Engineer: The target is dihydrofolate reductase: MILSLIAAVDDSLGLGFENDLLWKNKEDLAFFKQHTNNKVCIMGRKTYESIGSPLKGRINIVLTSDKTYNPHPNALVRHNLSEVLHEFRNVPELVCIGGEQLYTTLLPLADRLYLTKVHHTFSQVDTHFPTIDEDEWSEYFYKQGTEKSKYKYTFHVYSRKAN

The starting minibinder is: MDYDELNDYTEEEYEGSAFQLVKNLWAGEPERDAESFEKYVVLLMLAFGFSRERAVRIMKRIVAAV

Backbone model:
């Protein structure tokens, strides 16, 4: 199983503010769908509530300590990360789609990063992607954003280097 | 984020996604018995909202493909 993280970040690794994304873009939505479609997705409760409904064509796992949380019949609620990783150990890829706490917990275990980098530092940010040690990661995909946007943006895929 | 575009699936694409995801799980199942078959039928019902009858038909196709 490949464990992947997917995020859109600003120049300071900012993710969001007040449970909302810092930046929205049509090409970024296409990148997100491309790398999550037909996959198992894991997310925290706040990320699920921001999305509002399960992502179709994917298995949606919401990780929360709240044993009473039942937001949607097609959202799979789980309470233990290790149990999720074991249950889905035979899928080709498991993708973490956020938020901050889950990225922080999973980054040490991750094999792949899908990053959209927005080339700006937003002034209001309350969540951050964890620090990335560039000595541990190799970029094998790079693409400049092509849509009209207030900010320049790029797409990156990193794989964890072999020891 | 505009999630409507993320969820624009035909019925065939939606079932195709479910088929592929659960096929990968079934292919890795160490004990392919009635209990494990039922587990994935339930997963198809819960994760994709299929009726039990539809989930069983999908799972039978998965078993035949592995």
């Amino acid at each position: 199983m490949i464990l992947s993280l997917i995020a859109a970040v600003d120049d300071s690794l900012g993710l969001g503010f007040e449970n909302d994304l810092l930046w929205k873009n049509k090409e970024d939505l296409a990148f997100f769908k491309q790398h999550t479609n037909n996959k198992v997705c894991i997310m925290g409760r706040k990320t699920y509530e921001s999305i509002g409904s399960p992502l179709k064509g994917r298995i949606n796992i919401v990780l929360t300590s709240d044993k009473t949380y039942n937001p949607h019949p097609n959202a799979l609620v789980r309470h233990n990360l290790s149990e999720v990783l074991h249950e889905f150990r035979n899928v080709p890829e498991l993708v973490c789609i956020g938020g901050e706490q889950l990225y922080t917990t999973l980054l040490p275990l991750a094999d792949r990063l899908y990053l959209t980098k927005v080339h700006h530092t937003f002034s209001q940010v309350d969540t951050h992607f964890p620090t990335i040690d560039e000595d541990e990661w190799s970029e094998y995909f790079y693409k400049q954003g092509t849509e009209k946007s207030k900010y320049k943006y790029t797409f990156h895929v990193y794989s964890r280097k072999a020891n | 984020m505009d999630y409507d575009e993320l969820n624009d699936y035909t019925e065939e694409e939606y079932e195709g996604s479910a088929f592929q995801l659960v096929k990968n799980l079934w292919a890795g199942e160490p004990e392919r018995d009635a209990e494990s078959f039922e587990k994935y039928v339930v997963l198809l019902m819960l994760a994709f909202g299929f009726s039990r009858e539809r989930a069983v038909r999908i799972m039978k196709r998965i078993v035949a493909a592995v």

Analyst: All structures and changes in binding here are predictions, not measurements.

Engineer: Binder residue A47 rests against the target's L76. What does A47S do?

Analyst: It ranks lower, and no reliable binding pose emerges. A hydroxyl probably suits that hydrophobic spot poorly, so A47 stays.

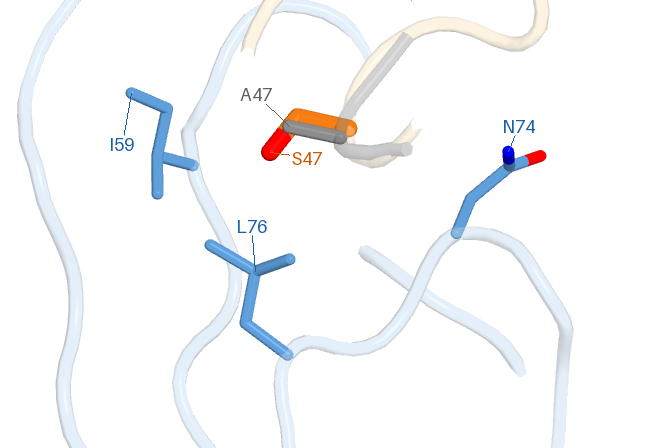
A47S, with the old side chain in gray, the new in orange, and target residues I59, N74 and L76 in blue. Here and below, any dashes link polar atoms that lie close in one sampled model; the description keeps to bonds found in a majority of the models.

Engineer: What about N7W/L46N? N7 hydrogen-bonds to the backbone of target K56, and L46's backbone to target N74.

Analyst: The ranking is essentially unchanged, and neither mutation is kept. W7 moves to target K33, while N46 retains the N74 bond, which needs no particular side chain. Binder Y3 takes over L6's contacts with target F32 and L55, so gains may offset losses.

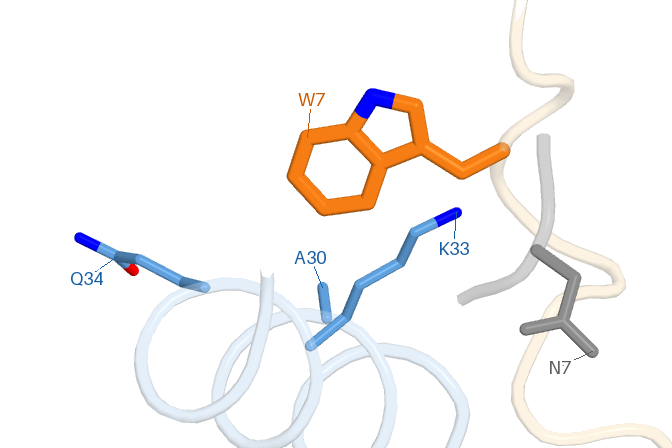
N7W near target A30, K33 and Q34, with the old binder overlaid on the new pose.

Engineer: And Y3I/F48Y? Y3 touches target I51, and F48 lies against target G57, R58 and I59.

Analyst: This is a better predicted binder and becomes the best design so far. I3 only grazes the target, and Y48 sits on G57. Binder M1 shifts from target L29 to I51, while binder N7 and S17 gain hydrogen bonds to the target backbone at P54 and G57. Those bonds may explain the gain, but neither mutation can be credited alone.

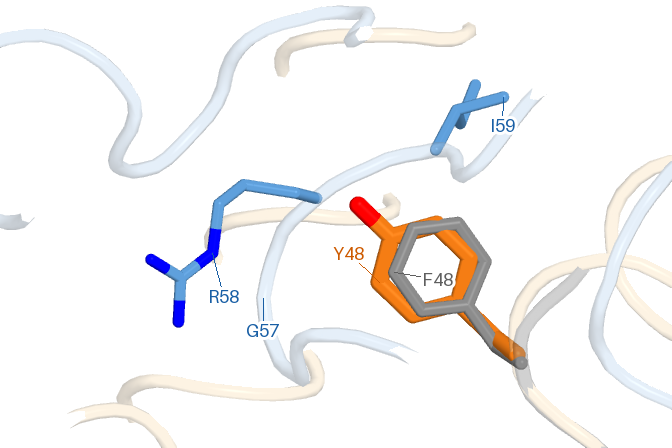
F48Y beside target G57, R58 and I59.

Engineer: How does I3Y/L21W fare? I3 brushes target I51 and the S53–L55 loop, while L21 contacts target N38, K39 and I59.

Analyst: It is computed to be unfavorable and is dropped. Y3 returns to I51, and W21 bonds to the backbone of N38 but leaves K39 and I59. Binder N7 also loses its bond to target P54, suggesting that the larger rings shift the fit.

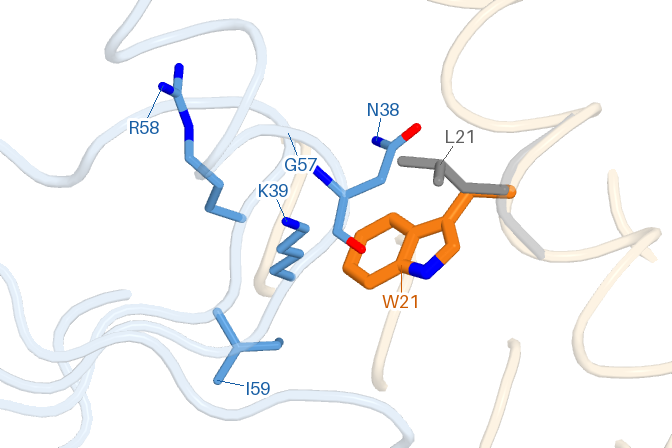
L21W near target N38, K39 and I59, with the old binder overlaid on the new pose.

Engineer: E5 touches target L29, and its backbone bonds to target K33. What happens with E5I?

Analyst: It ranks about level and is not adopted. I5 keeps the K33 bond without the L29 contact, so the acidic side chain seems dispensable.

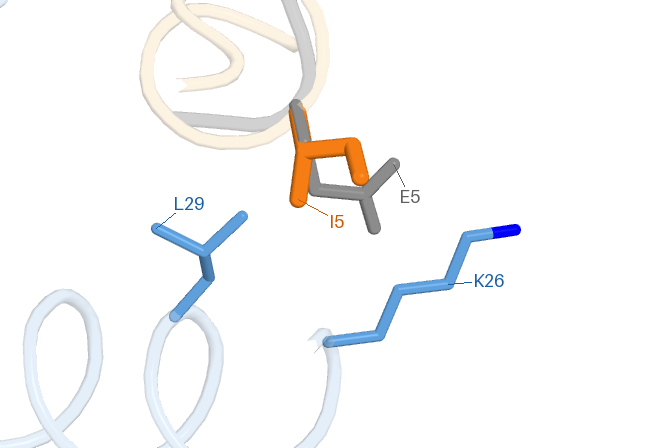
E5I beside target K26 and L29.

Engineer: And E5I/N24S, which also changes the residue resting on target P92?

Analyst: The pair ranks higher and is carried forward. I5 touches L29 without the K33 bond, and S24 stays on P92. Since E5I alone is neutral, N24S probably supplies the gain, by itself or in combination, though the contacts don't show how.

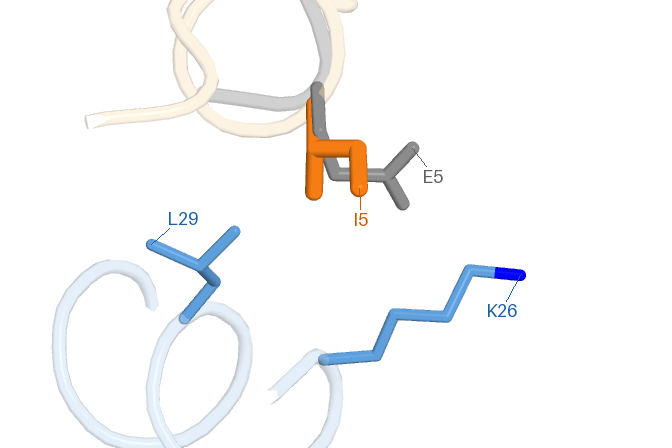
E5I in the E5I/N24S variant, beside target K26 and L29.

Engineer: What about L6F/L21V? L6 sits among target L29, F32, K33 and L55, with a backbone bond to R58. L21 contacts target N38, K39 and I59.

Analyst: That is a much poorer predicted binder, with no dependable pose, and it is discarded. Phenylalanine may crowd its site, or valine may fall short of its partners; the effects can't be separated.

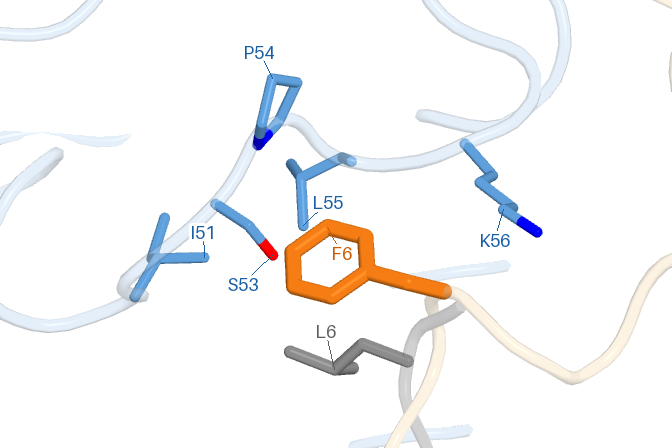
L6F near target I51, P54 and L55, with the old binder overlaid on the new pose.

Engineer: What does L21I do at that same N38, K39 and I59 patch?

Analyst: It is computed to be favorable and joins the best design so far. I21 touches the same target residues, so its different branching may simply fit this surface better.

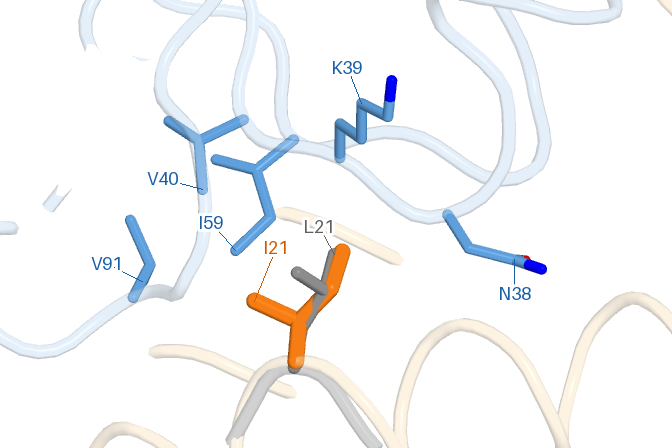
L21I among target N38, K39, V40, I59 and V91.

Engineer: How about I5A/G28M? I5 now lies against target K26 and L29, and G28's backbone bonds to target N90.

Analyst: The variant ranks lower and is set aside. A5 hardly reaches the target, M28 touches N90 without the hydrogen bond, and binder L25 loses target F88. Any of these losses could be responsible.

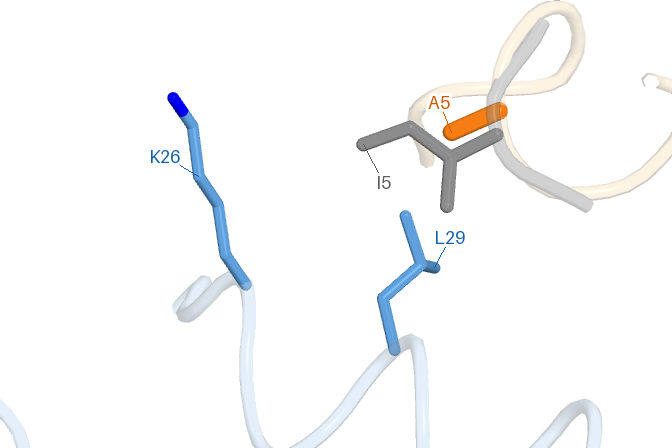
I5A beside target K26 and L29.

Engineer: And I3M/D8E? I3 lightly contacts target I51, S53 and L55, and D8's backbone bonds to target K33.

Analyst: It is a poorer predicted binder, so I3 and D8 stay. E8 keeps the bond, but M3 finds no consistent contact. Binder M1 loses target I51, and binder N7 loses target P54 and L55, which suggests a loosened binder N-terminus.

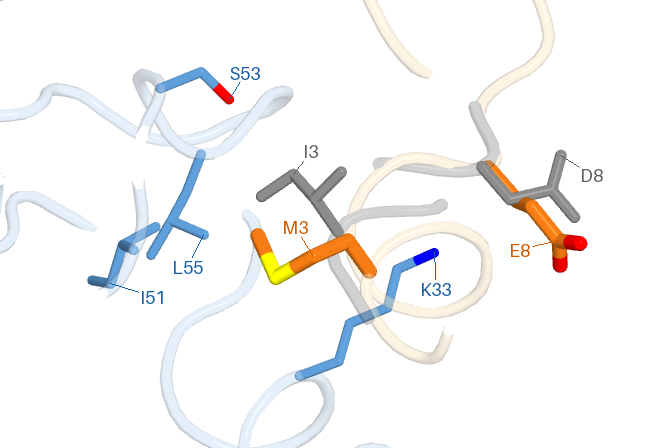
I3M/D8E with target K33, I51, S53 and L55.

Engineer: I5 contacts target K26 and L29, and Y48 rests on target G57. What comes of I5Q/Y48I?

Analyst: It ranks far lower and is dropped. The binder can't be placed reliably, perhaps from losing a hydrophobic side chain at 5, a flat ring over the glycine, or both. Glutamate is tolerated at 5, which casts more suspicion on Y48I.

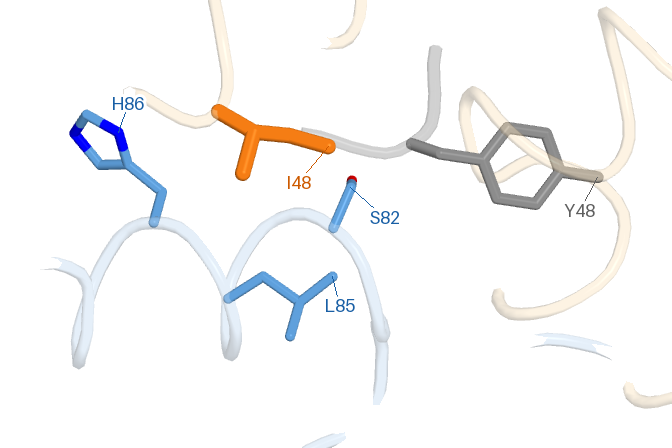
Y48I near target S82, L85 and H86, with the old binder overlaid on the new pose.

Engineer: What about L6Y/D8Q? L6 nestles against target L29, F32 and L55, and D8 has its backbone bond to K33.

Analyst: The pair is computed to be strongly unfavorable, yields no trustworthy pose and is not kept. As with L6F, a ring may be too bulky for the leucine's site, although neither mutation appears alone.

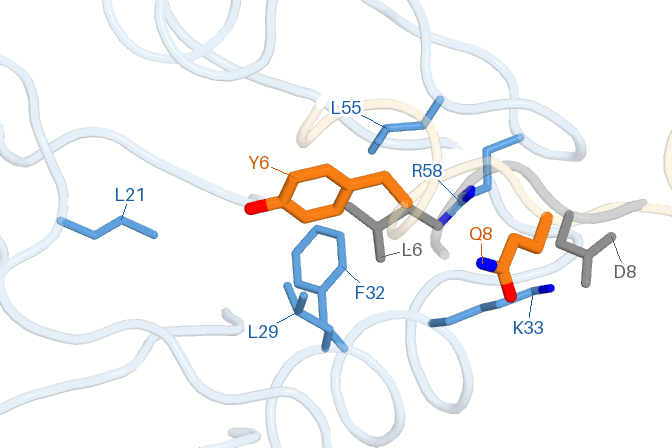
L6Y/D8Q with target L29, F32, K33, L55 and R58.

Engineer: And A47T/G49N? A47 currently touches target I59, while G49 skims target N74.

Analyst: It ranks much lower and is discarded. T47 contacts both I59 and L76, binder L43 also reaches L76, and N49 still skims N74. These contacts don't explain the drop; threonine's poor fit to helices or the loss of a flexible loop glycine might.

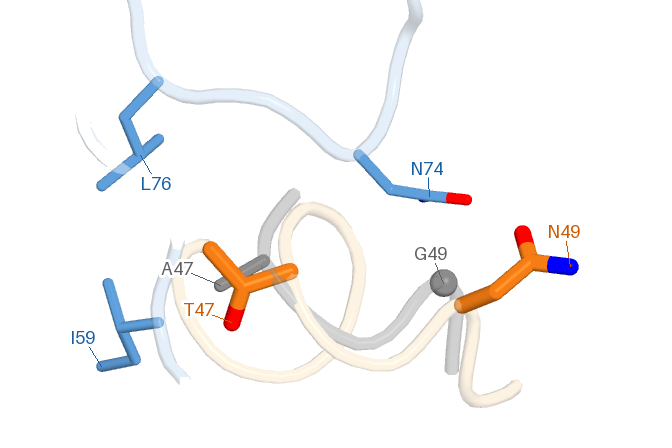
A47T/G49N beside target I59, N74 and L76.

Engineer: L25 lies against target F88 and V91. What does L25E do?

Analyst: It makes a far poorer predicted binder with no reliable pose, so L25 stays. Burying a charge against those hydrophobic residues is probably costly.

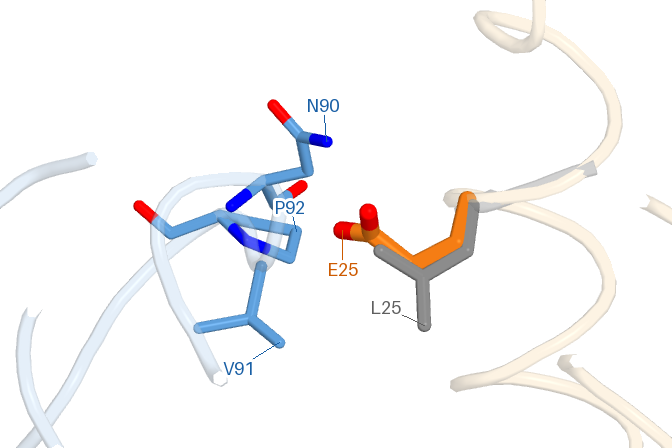
L25E near target N90, V91 and P92, with the old binder overlaid on the new pose.

Engineer: How does I5W fare, where I5 meets target K26 and L29?

Analyst: It ranks far below the best design so far, which keeps I5. W5 leaves K26 and spreads over target L29, A30 and K33, with a backbone bond to K33. Despite those contacts, the large ring may sit awkwardly against this target helix.

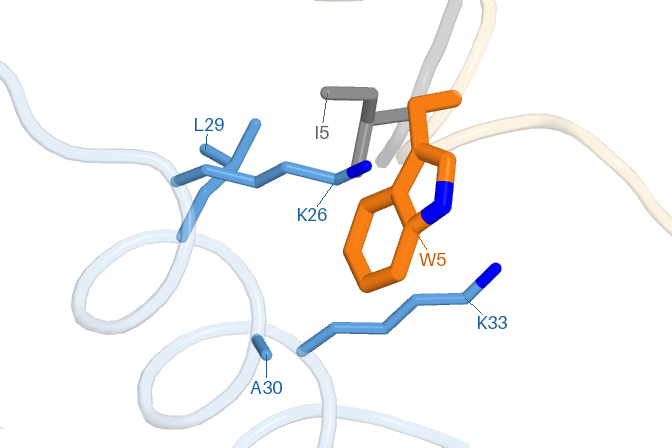
I5W with target K26, L29, A30 and K33.

Engineer: S24 rests on target P92. What about S24Y?

Analyst: That is computed to be favorable and is carried forward. Y24 still contacts P92, while binder A47 loses target I59. Aromatic rings often stack well on proline, which may help here, though size alone can't explain why serine also appears preferable to asparagine.

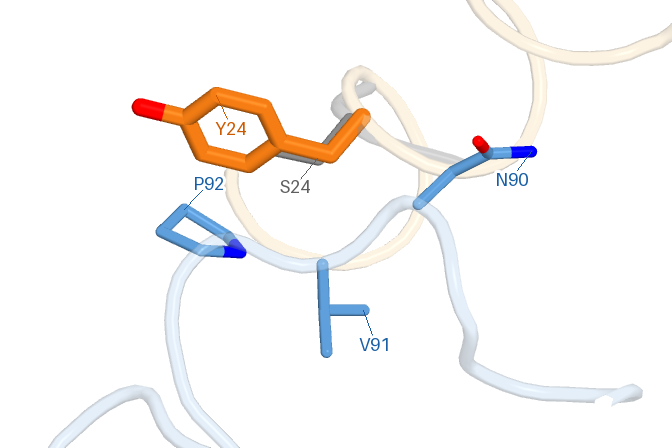
S24Y beside target N90, V91 and P92.

Engineer: And I21L/Y48F? I21 contacts target N38, K39 and I59, while Y48 now only brushes target G57, R58, I59 and N74.

Analyst: Restoring these starting residues ranks lower, so I21 and Y48 remain. L21 adds target R58, and F48 settles against R58 and I59, but binder S17 loses its bond to the G57 backbone. That bond arrived with Y3I/F48Y, so tyrosine may support it indirectly.

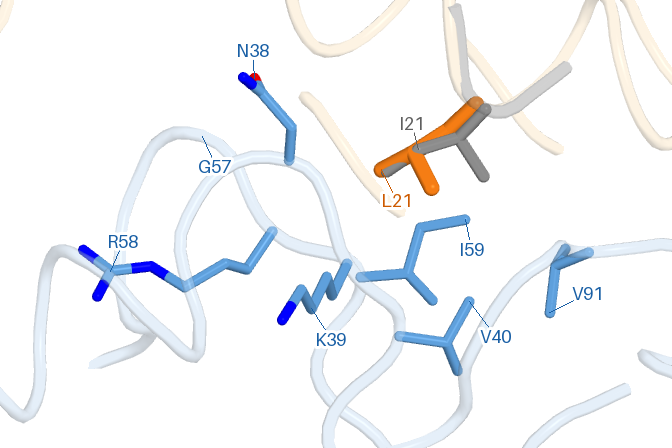
I21L among target N38, K39, R58 and I59.

Engineer: What does L25I do where L25 meets target F88 and V91?

Analyst: It is a poorer predicted binder and is not kept. I25 holds both contacts; binder A47 regains target I59, and binder I5 loses target K26. The cause is unclear, but leucine's shape may suit this helical position better.

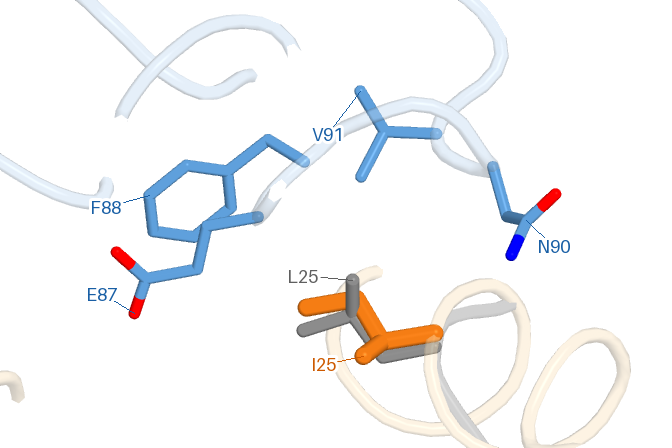
L25I beside target E87, F88, N90 and V91.

Engineer: Which design is best overall?

Analyst: The one carrying Y3I/E5I/L21I/N24Y/F48Y, which ranks far higher than the start and has a confidently predicted interface: MDIDILNDYTEEEYEGSAFQIVKYLWAGEPERDAESFEKYVVLLMLAYGFSRERAVRIMKRIVAAV

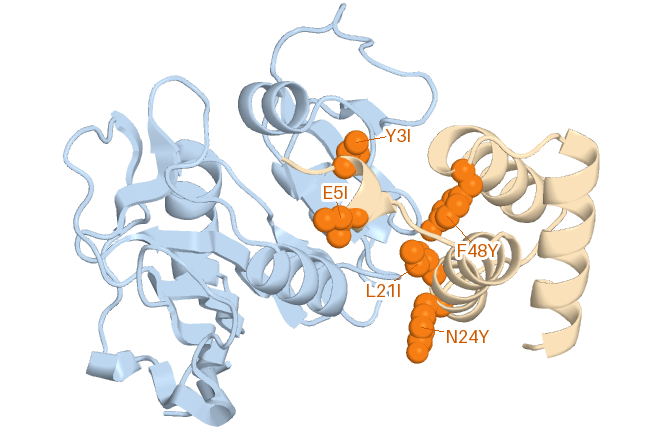
The final complex, with the target in pale blue, the binder in pale orange and side chains that differ from the start as orange spheres.

Engineer: What does this target want from a binder?

Analyst: The predictions favor closely fitting aliphatic side chains: leucine at 6 against target L29, F32 and L55, isoleucine at 21 against target N38, K39 and I59, and leucine at 25 against target F88 and V91. Tyrosine is favored at 24, on target P92, and probably at 48. Binder N7, Y9 and S17 supply hydrogen bonds to the target's P54–R58 loop, N37 and N38, and preserving these appears helpful.

They also favor keeping alanine at 47, near target L76, and avoiding a charge at 25, tryptophan at 5 and, less certainly, aromatic rings at 6 or 21. Added contacts alone do not make a better predicted binder; shape and chemistry seem to matter more.